The target is the ATP synthase epsilon chain from unclassified Eubacteriales.

Target sequence: MSDKKIRLQISTPDRDFYNGDVDMVVVKSVTGEMGILPHHLALATILDVGILKIKNENVEKQAVLNGGFMEIKNSVVSILTDSAEWPEEIDLERAKQAKERAEERLKMKDADIDFDRAEFALKKAINRIKNLENK

Starting binder sequence: MDKKEKRKRRLRRILVVLRRRLKRLLRMDKENKKKKDKDKKNEIIRKIIRELIRIFRRFAEKLD

In silico complex, binder last:
């Protein structure tokens, strides 16, 4: 029996998305995928668009995390993100349409459009679709 | 205390933490420019600064 847990706290501007003690958290940082266990060294980094995995007592939950900031300190993992979604909250048809719109904007248009914003929108759409395919 | 006021109190605490982190990163970025160091760590710090500013604004919008 492990008595060591991570306190995971995830907030969006709209709600407290998660607050609980868990065995392991997997996130995608901008430098790669990270697994976080109890007593992880202190760290602050930004998150990429990816799938959050929360592992607790042999159960895994997955959610979309669409970027954000993560801080690890004293076995507390604090994540602040613009948006986070559970699989049941995702509208697949809207995610597919957002993907198509983002792909169109990335096809070398003449205007100096903010390609970073279009790329970010594409990443979010793909991530939402992938989350539904995993569950 | 109603749920709306609890969330606003948490948001204010989050914003204080974010402001402190941003100040530290801005100092690190300023010191790296003085050394004219162009390694990948400098690029990551600037990405973190931009993301923190964006997140700060998003959370602050919900505080009114």
């Amino acid at each position: 029996m492990s008595d060591k847990k991570i306190r995971l706290q995830i907030s969006t501007p709209d709600r407290d998305f998660y607050n609980g003690d868990v065995d392991m958290v997997v996130v995608k940082s901008v430098t790669g995928e990270m697994g976080i266990l109890p007593h992880h060294l202190a760290l602050a980094t930004i998150l990429d668009v990816g799938i959050l995995k929360i592992k607790n007592e042999n159960v895994e939950k997955q959610a979309v995390l669409n970027g954000g900031f993560m801080e690890i300190k004293n076995s507390v993992v604090s994540i602040l993100t613009d948006s986070a979604e559970w699989p049941e909250e995702i509208d697949l048809e809207r995610a597919k349409q957002a993907k198509e719109r983002a792909e169109e904007r990335l096809k070398m248009k003449d205007a100096d459009i903010d390609f970073d914003r279009a790329e970010f929108a594409l990443k979010k759409a793909i991530n939402r679709i992938k989350n539904l395919e995993n569950k | 205390m109603d749920k709306k006021e609890k969330r606003k109190r948490r948001l204010r605490r989050i914003l204080v933490v974010l402001r402190r982190r941003l100040k530290r990163l801005l100092r690190m970025d300023k010191e790296n420019k003085k050394k004219k160091d162009k390694d990948k760590k400098n690029e990551i710090i600037r990405k973190i600064i931009r993301e923190l500013i964006r997140i700060f604004r998003r959370f602050a919008e919900k505080l009114d």

Binding was never measured, and every structure and effect described here came from a computational prediction.

Step 1 made the mutations R10->Y and I48->V. R10, in the binder's first helix, had formed a salt bridge with the target's D16, and I48, in the second helix, had rested against the target's I46. With these mutations, predicted affinity fell, and the starting design was kept. The variant could not be placed reliably on the target. Tyrosine lacks the charge for a salt bridge and valine has less reach than isoleucine, so either loss may have mattered.

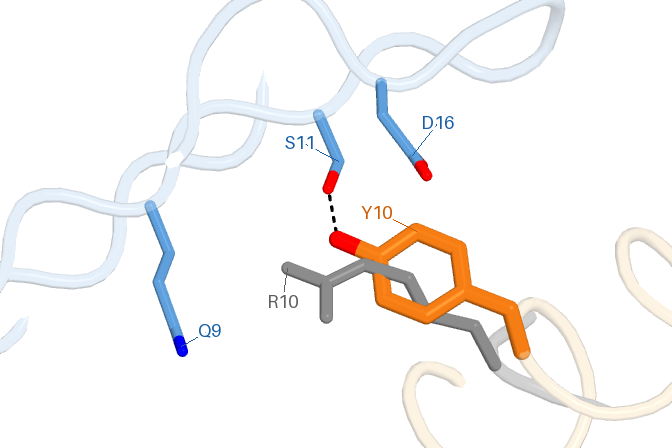
R10->Y near the target's Q9, S11 and D16, with the old side chain gray, the new one orange and target residues blue. Each close-up shows one of several predicted models, with close polar atoms joined by dashes; the text follows the consensus of the predictions, so the two can differ.

Step 2 combined R7->Q and I55->H. R7 had only grazed the target's D14, whereas I55, in the second helix, had lain against the target's G68 and F69. The prediction was a much worse binder, with no dependable position on the target, and both mutations were dropped. A polar histidine probably suited the nonpolar surface around F69 poorly, although its effect was not isolated.

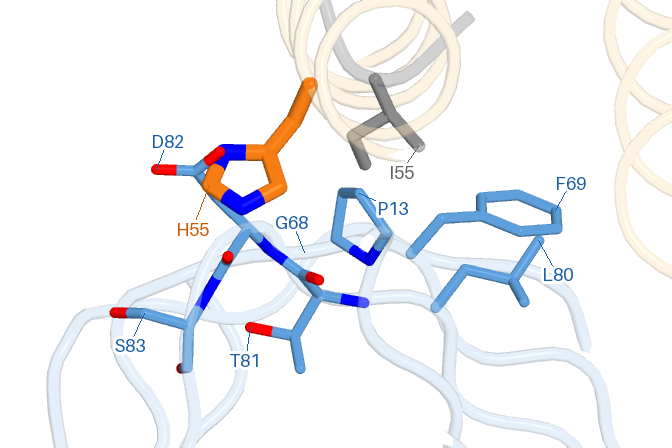
I55->H, overlaid on the earlier pose, near the target's G68, F69 and L80.

Step 3 changed two neighbors in the second helix, K47->M and I48->M. K47 had brushed the target's I46, and I48 had made fuller contact with it. The variant's predicted binding was judged better, and it became the best design so far. M47 still only brushed I46, but M48 reached the target's A44, I46 and F69, and the binder's R10 gained a hydrogen bond to the backbone of the target's R15. The long, flexible methionine at 48 plausibly covered nonpolar surface that branched isoleucine could not.

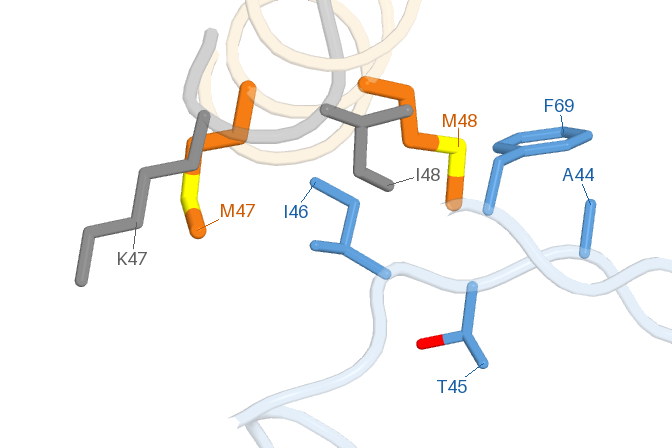
I48->M and K47->M beside the target's A44, T45, I46 and F69.

Step 4 introduced R58->G and F59->Y, late in the second helix. R58 had lain against the target's D82 and formed a salt bridge with it, while F59 had covered the target's S11, T12, P13 and L80. Predicted affinity fell sharply, and the pair was discarded. No reliable complex emerged. Glycine removed a charge partner and tends to loosen helices, and tyrosine's hydroxyl may have been hard to accommodate.

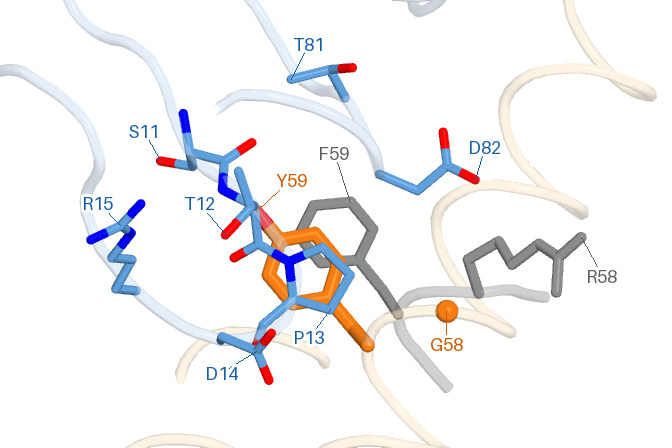
F59->Y and R58->G, overlaid on the earlier pose, near the target's S11, T12, P13 and D82.

Step 5 paired L18->I with I44->F. L18, in the first helix, had touched the target's L80, and I44, in the second, had no lasting contact. The result was a better binder in the model, and both mutations were carried forward. I18 stayed against L80, and F44 reached the target's V30 and T45, though the binder's I14 and F59 lost contact with L80. The larger ring probably helped by extending the interface, but I18 may also have contributed.

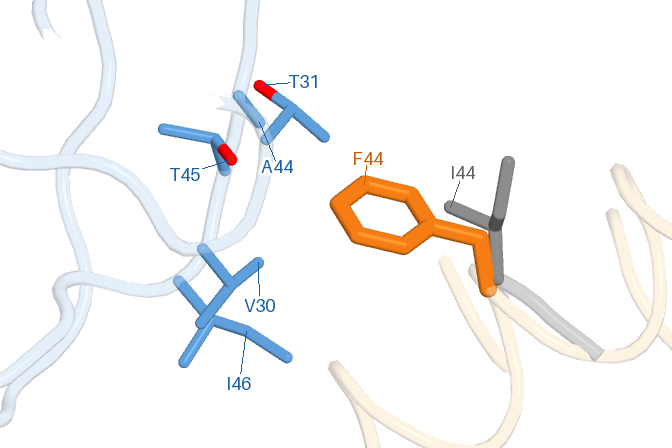
I44->F near the target's V30, T31 and T45.

Step 6 made L11->F and F59->L. Both old residues had touched the target's P13, and F59 had also covered its S11 and T12. Against the best design so far, computed binding was judged far worse, and neither mutation was kept. The binder's placement became uncertain. Proline rings often sit well against aromatic faces, and a ring supplied from the other helix apparently could not stand in for F59, or caused crowding of its own.

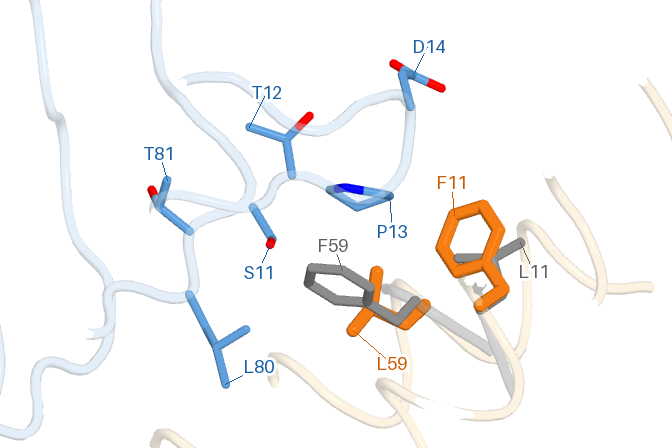
F59->L and L11->F, overlaid on the earlier pose, around the target's S11, T12 and P13.

Step 7 combined L11->I with the reversion I18->L. L11 had rested on the target's P13 and I18 on its L80. With these swaps, expected affinity declined, and the step 5 design stayed. I11 still touched P13, but L18 met the target's F69 instead, and the binder shifted. Its R7 and R10 gained contact with P13, and R7 paired with the target's D14. However, R10 lost its hydrogen bonds to the backbone of the target's T12 and P13, and F44 left the target's V30. A change in branching alone seemed enough to reseat the helices less favorably.

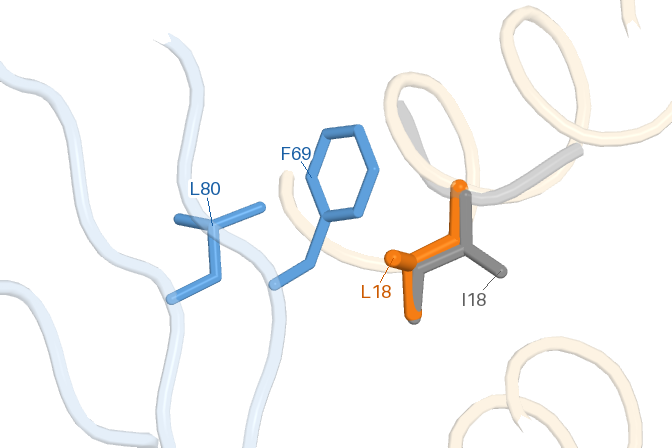
I18->L near the target's F69 and L80, with the old binder overlaid on the new pose.

Step 8 introduced R21->L and M48->K. R21, in the first helix, had formed a salt bridge with the target's E71, and M48 had spanned the target's A44, I46 and F69. The model gave a far worse binder that it could not position with confidence, and the pair was dropped. Each mutation plausibly mismatched its surroundings, one offering a hydrocarbon to a carboxylate and the other a charge to a nonpolar patch.

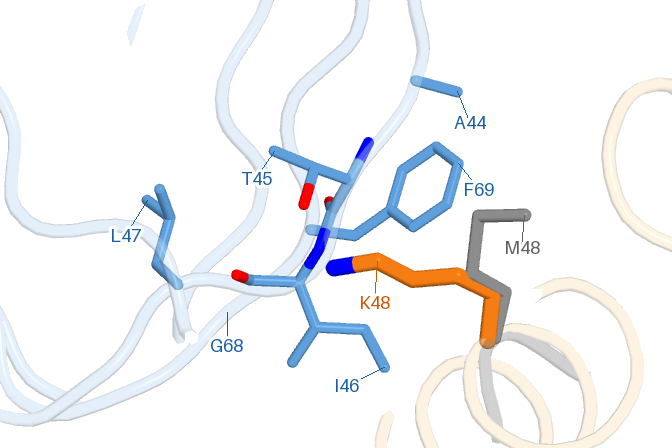
M48->K, overlaid on the earlier pose, near the target's A44, I46 and F69.

Step 9 made R54->H and F59->S. R54, in the second helix, had paired with the target's D82, and F59 had covered the target's S11 to P13. Predicted binding was judged much worse, and the variant was set aside. It had no trustworthy bound structure. Histidine is shorter than arginine and mostly uncharged, and small, polar serine would likely have left the proline uncovered.

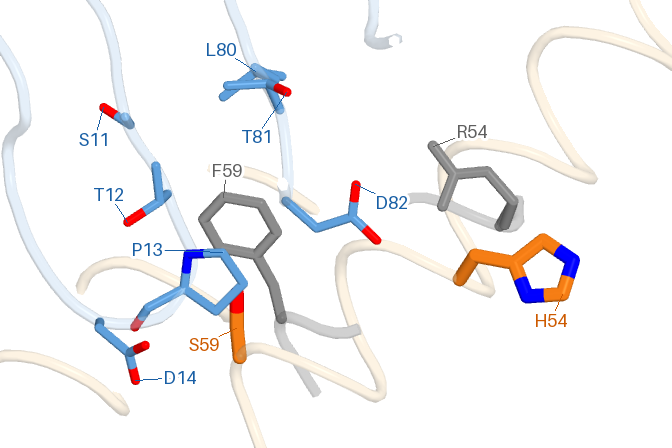
F59->S and R54->H, overlaid on the earlier pose, near the target's T12, P13 and D82.

Step 10 combined M47->L and L52->K in the second helix. M47 had by then settled against the target's I46, and L52 lay on the target's F69. Predicted affinity dropped, and neither mutation was retained. L47 only grazed I46, while K52 kept contact with F69 and added a salt bridge to the target's E71. The binder's I14 and I55 gained contacts with the target's L80 and T81 respectively, but F44 lost the target's V30 and M48 lost F69. The new charge pair apparently did not repay the disturbed nonpolar contacts.

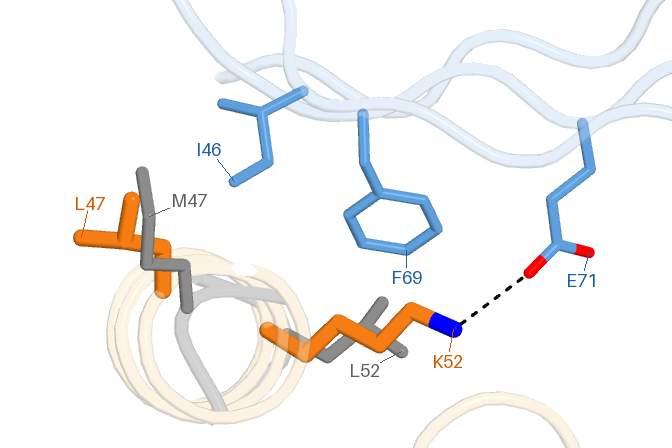
L52->K and M47->L beside the target's I46, F69 and E71.

Step 11 introduced F59->H and K62->R. F59 had lain over the target's S11 to P13, and K62 had touched P13 and formed a salt bridge with the target's D14. The prediction was a much weaker binder with no secure placement, so both were discarded. Arginine preserved the charge, which cast more suspicion on histidine, a smaller and more polar ring than phenylalanine.

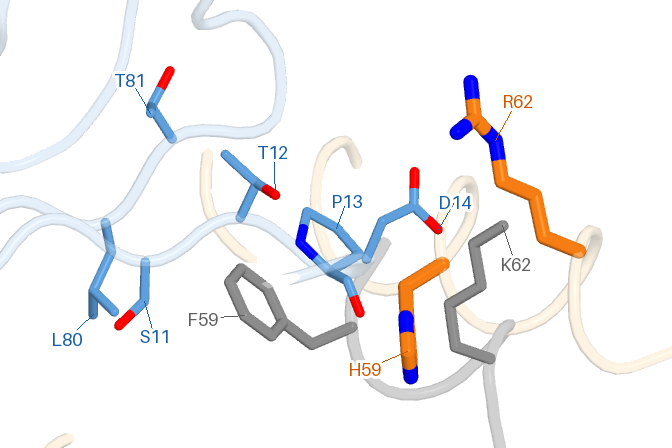
F59->H and K62->R, overlaid on the earlier pose, near the target's T12, P13 and D14.

Step 12 made R10->E and F59->K. R10 had hydrogen-bonded to the backbone of the target's T12 and P13, leaned on its R15 and paired with its D16, and F59 had covered the same S11 to P13 stretch. Modelled binding was judged far worse, and the variant was dropped. No credible complex was found. Glutamate could not donate those hydrogen bonds and would probably repel D16, while lysine put a charge where a nonpolar ring had been.

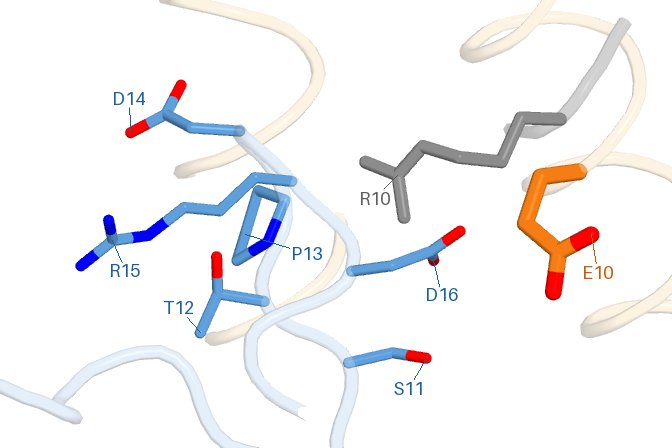
R10->E, overlaid on the earlier pose, near the target's T12, P13, R15 and D16.

Step 13 paired L52->M with R54->K. L52 had contacted the target's F69, and R54 had formed a salt bridge with its D82. With this pair, predicted affinity fell steeply, and the best design so far was unchanged. M52 touched both F69 and the target's I46, but K54 left D82 and merely brushed the target's D116, and the binder's F44 lost the target's V30. Lysine may have lacked the reach and forked tip that let arginine engage D82, though these contacts only partly explained so large a decline.

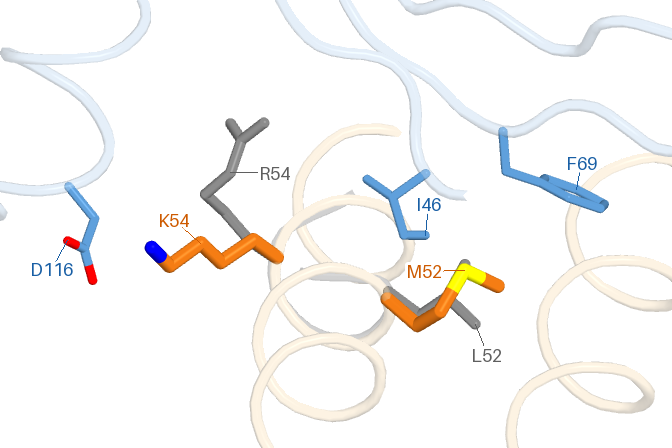
L52->M and R54->K with the target's I46, F69 and D116, the old binder overlaid on the new pose.

Step 14 introduced F44->I and F59->V. F44 had lain against the target's V30 and T45, and F59 against its S11 to P13. The modelled result was a far worse binder, which was not kept and could not be placed reliably. Smaller, branched side chains probably gave up surface at both ends of the second helix's contact area.

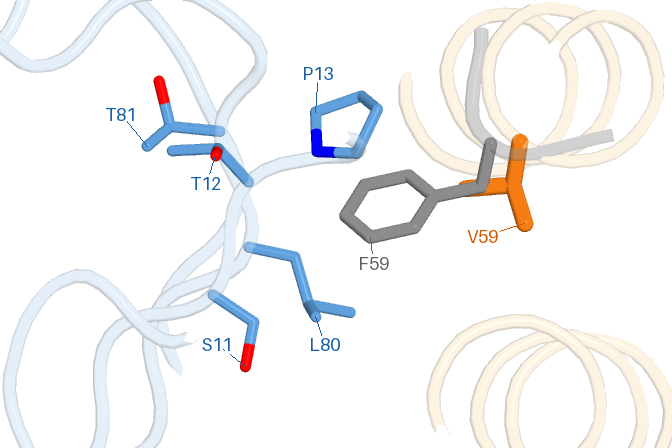
F59->V, overlaid on the earlier pose, near the target's S11, T12 and P13.

Step 15 combined I18->L and F59->L. I18 had touched the target's L80, and F59 its S11 to P13. Predicted binding was judged much worse, and both mutations were rejected. L59 only skimmed the target's P13 and D82, and L18 again met the target's F69. The binder shifted much as in step 7, with R7 and R10 moving onto P13, R10 losing its bond to the target's T12, and F44 leaving the target's V30 and T45. The shared I18->L may have driven the shift, and the missing ring probably deepened the loss.

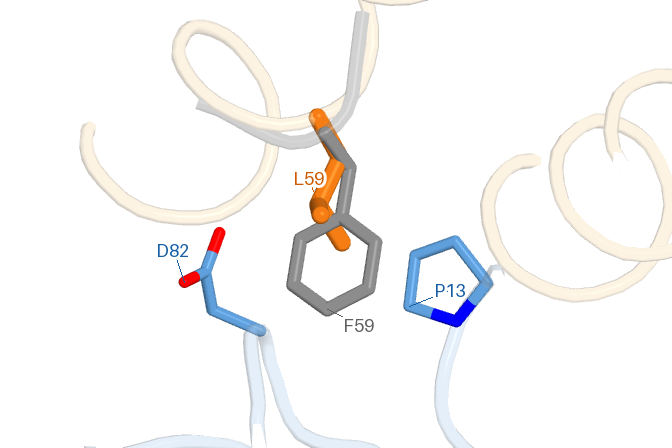
F59->L near the target's P13 and D82, with the old binder overlaid on the new pose.

Step 16 made R21->K and I55->L. R21 had paired with the target's E71, and I55 had lain against the target's G68, F69 and L80. With these mutations, predicted affinity rose, and the variant became the best design so far. K21 kept the salt bridge and also leaned on F69, while L55 kept its predecessor's contacts and added the target's T81. Both preserved the chemistry of their sites and seemingly refined the fit, but their contributions could not be separated.

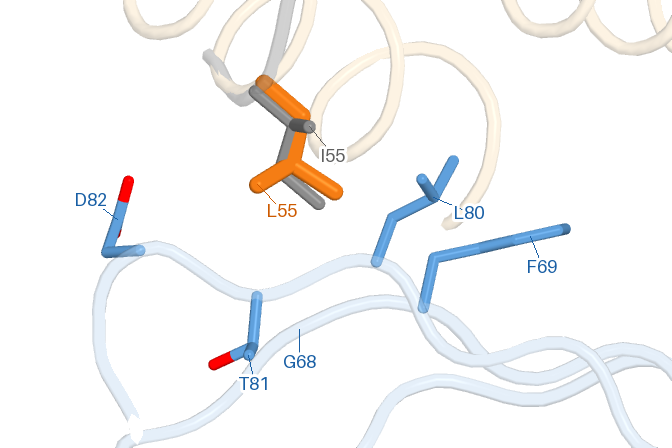
I55->L among the target's G68, F69, L80 and T81.

Step 17 introduced L25->I and K40->E. L25, in the first helix, had touched the target's F69, and K40 had no lasting contact. The prediction was essentially no change in binding, so the step 16 design stayed. Neither new residue held a consistent contact, which suggested that position 25 contributed little and that position 40 lay outside the interface.

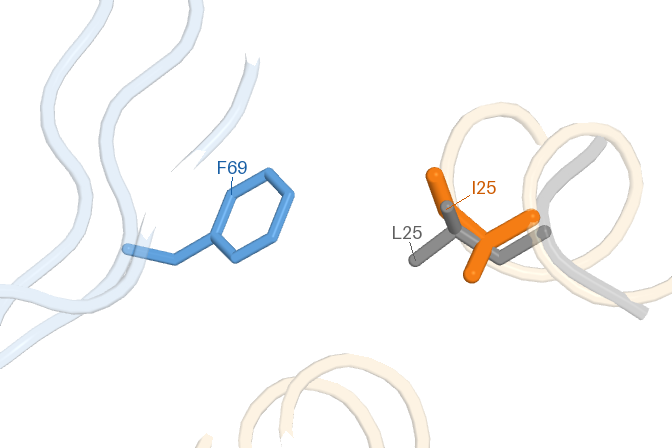
L25->I near the target's F69.

Step 18 paired R7->N with K40->E. Neither old residue had been in regular contact with the target. Computed binding was judged about equivalent, and the variant was not adopted. N7 brushed the target's P13, D14 and R15, probably too lightly to matter, and E40 again found no partner.

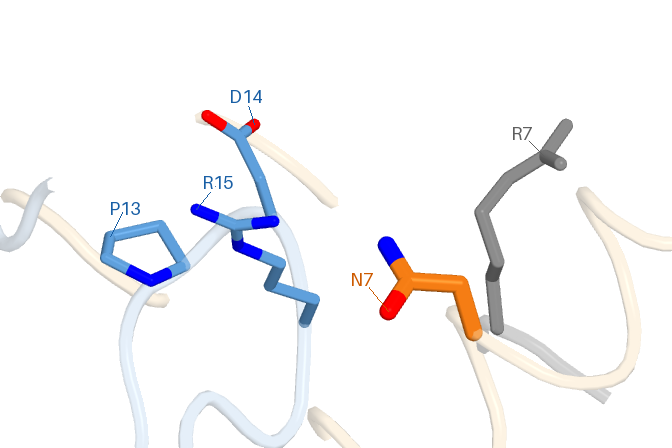
R7->N near the target's P13, D14 and R15.

Step 19 combined R7->N and L25->I. R7 had no stable contact, and L25 had rested on the target's F69. Predicted affinity held roughly level, and neither mutation was carried forward. N7 grazed the target's P13 and D14, I25 this time stayed against F69, and the binder's K62 drew closer to D14. These adjustments at the rim apparently counted for little.

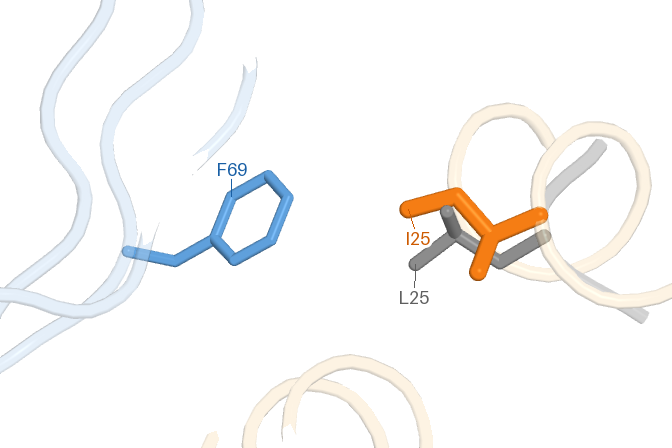
L25->I beside the target's F69.

The best design overall came from step 16 and carried L18->I, R21->K, I44->F, K47->M, I48->M and I55->L. It was predicted to bind far better than the starting design, and its interface was modelled with confidence.

Final binder sequence: MDKKEKRKRRLRRILVVIRRKLKRLLRMDKENKKKKDKDKKNEFIRMMIRELIRLFRRFAEKLD

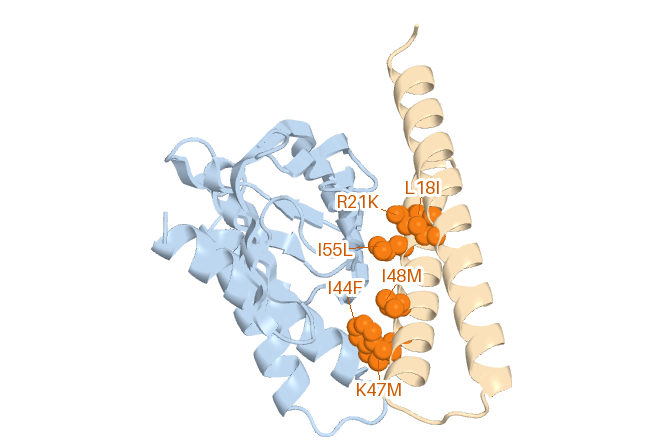
The whole final complex, with the target pale blue, the binder pale orange and side chains that differ from the start as orange spheres.

The predictions favored a binder that covered the target's exposed strands with nonpolar side chains. M48, L52 and L55 surrounded the target's F69, I18 met its L80, M47 and M48 met its I46, and F44 extended the contact to its V30 and T45. Over the target's S11 to P13, the predictions favored phenylalanine at binder position 59. Every variant that replaced it was predicted to be far worse, although each also carried a second mutation.

Around this core, the favored designs answered the target's acidic residues with positive charges: R10 for D16 and the nearby backbone, K21 and R24 for E71, R54 and R58 for D82, and K62 for D14. The predictions argued against variants that removed such charges, shortened R54 to lysine, put polar or charged side chains at 48, 52 or 55, or returned leucine to 18. Binder positions 7, 25 and 40 tolerated the changes R7->N, L25->I and K40->E, with no predicted gain.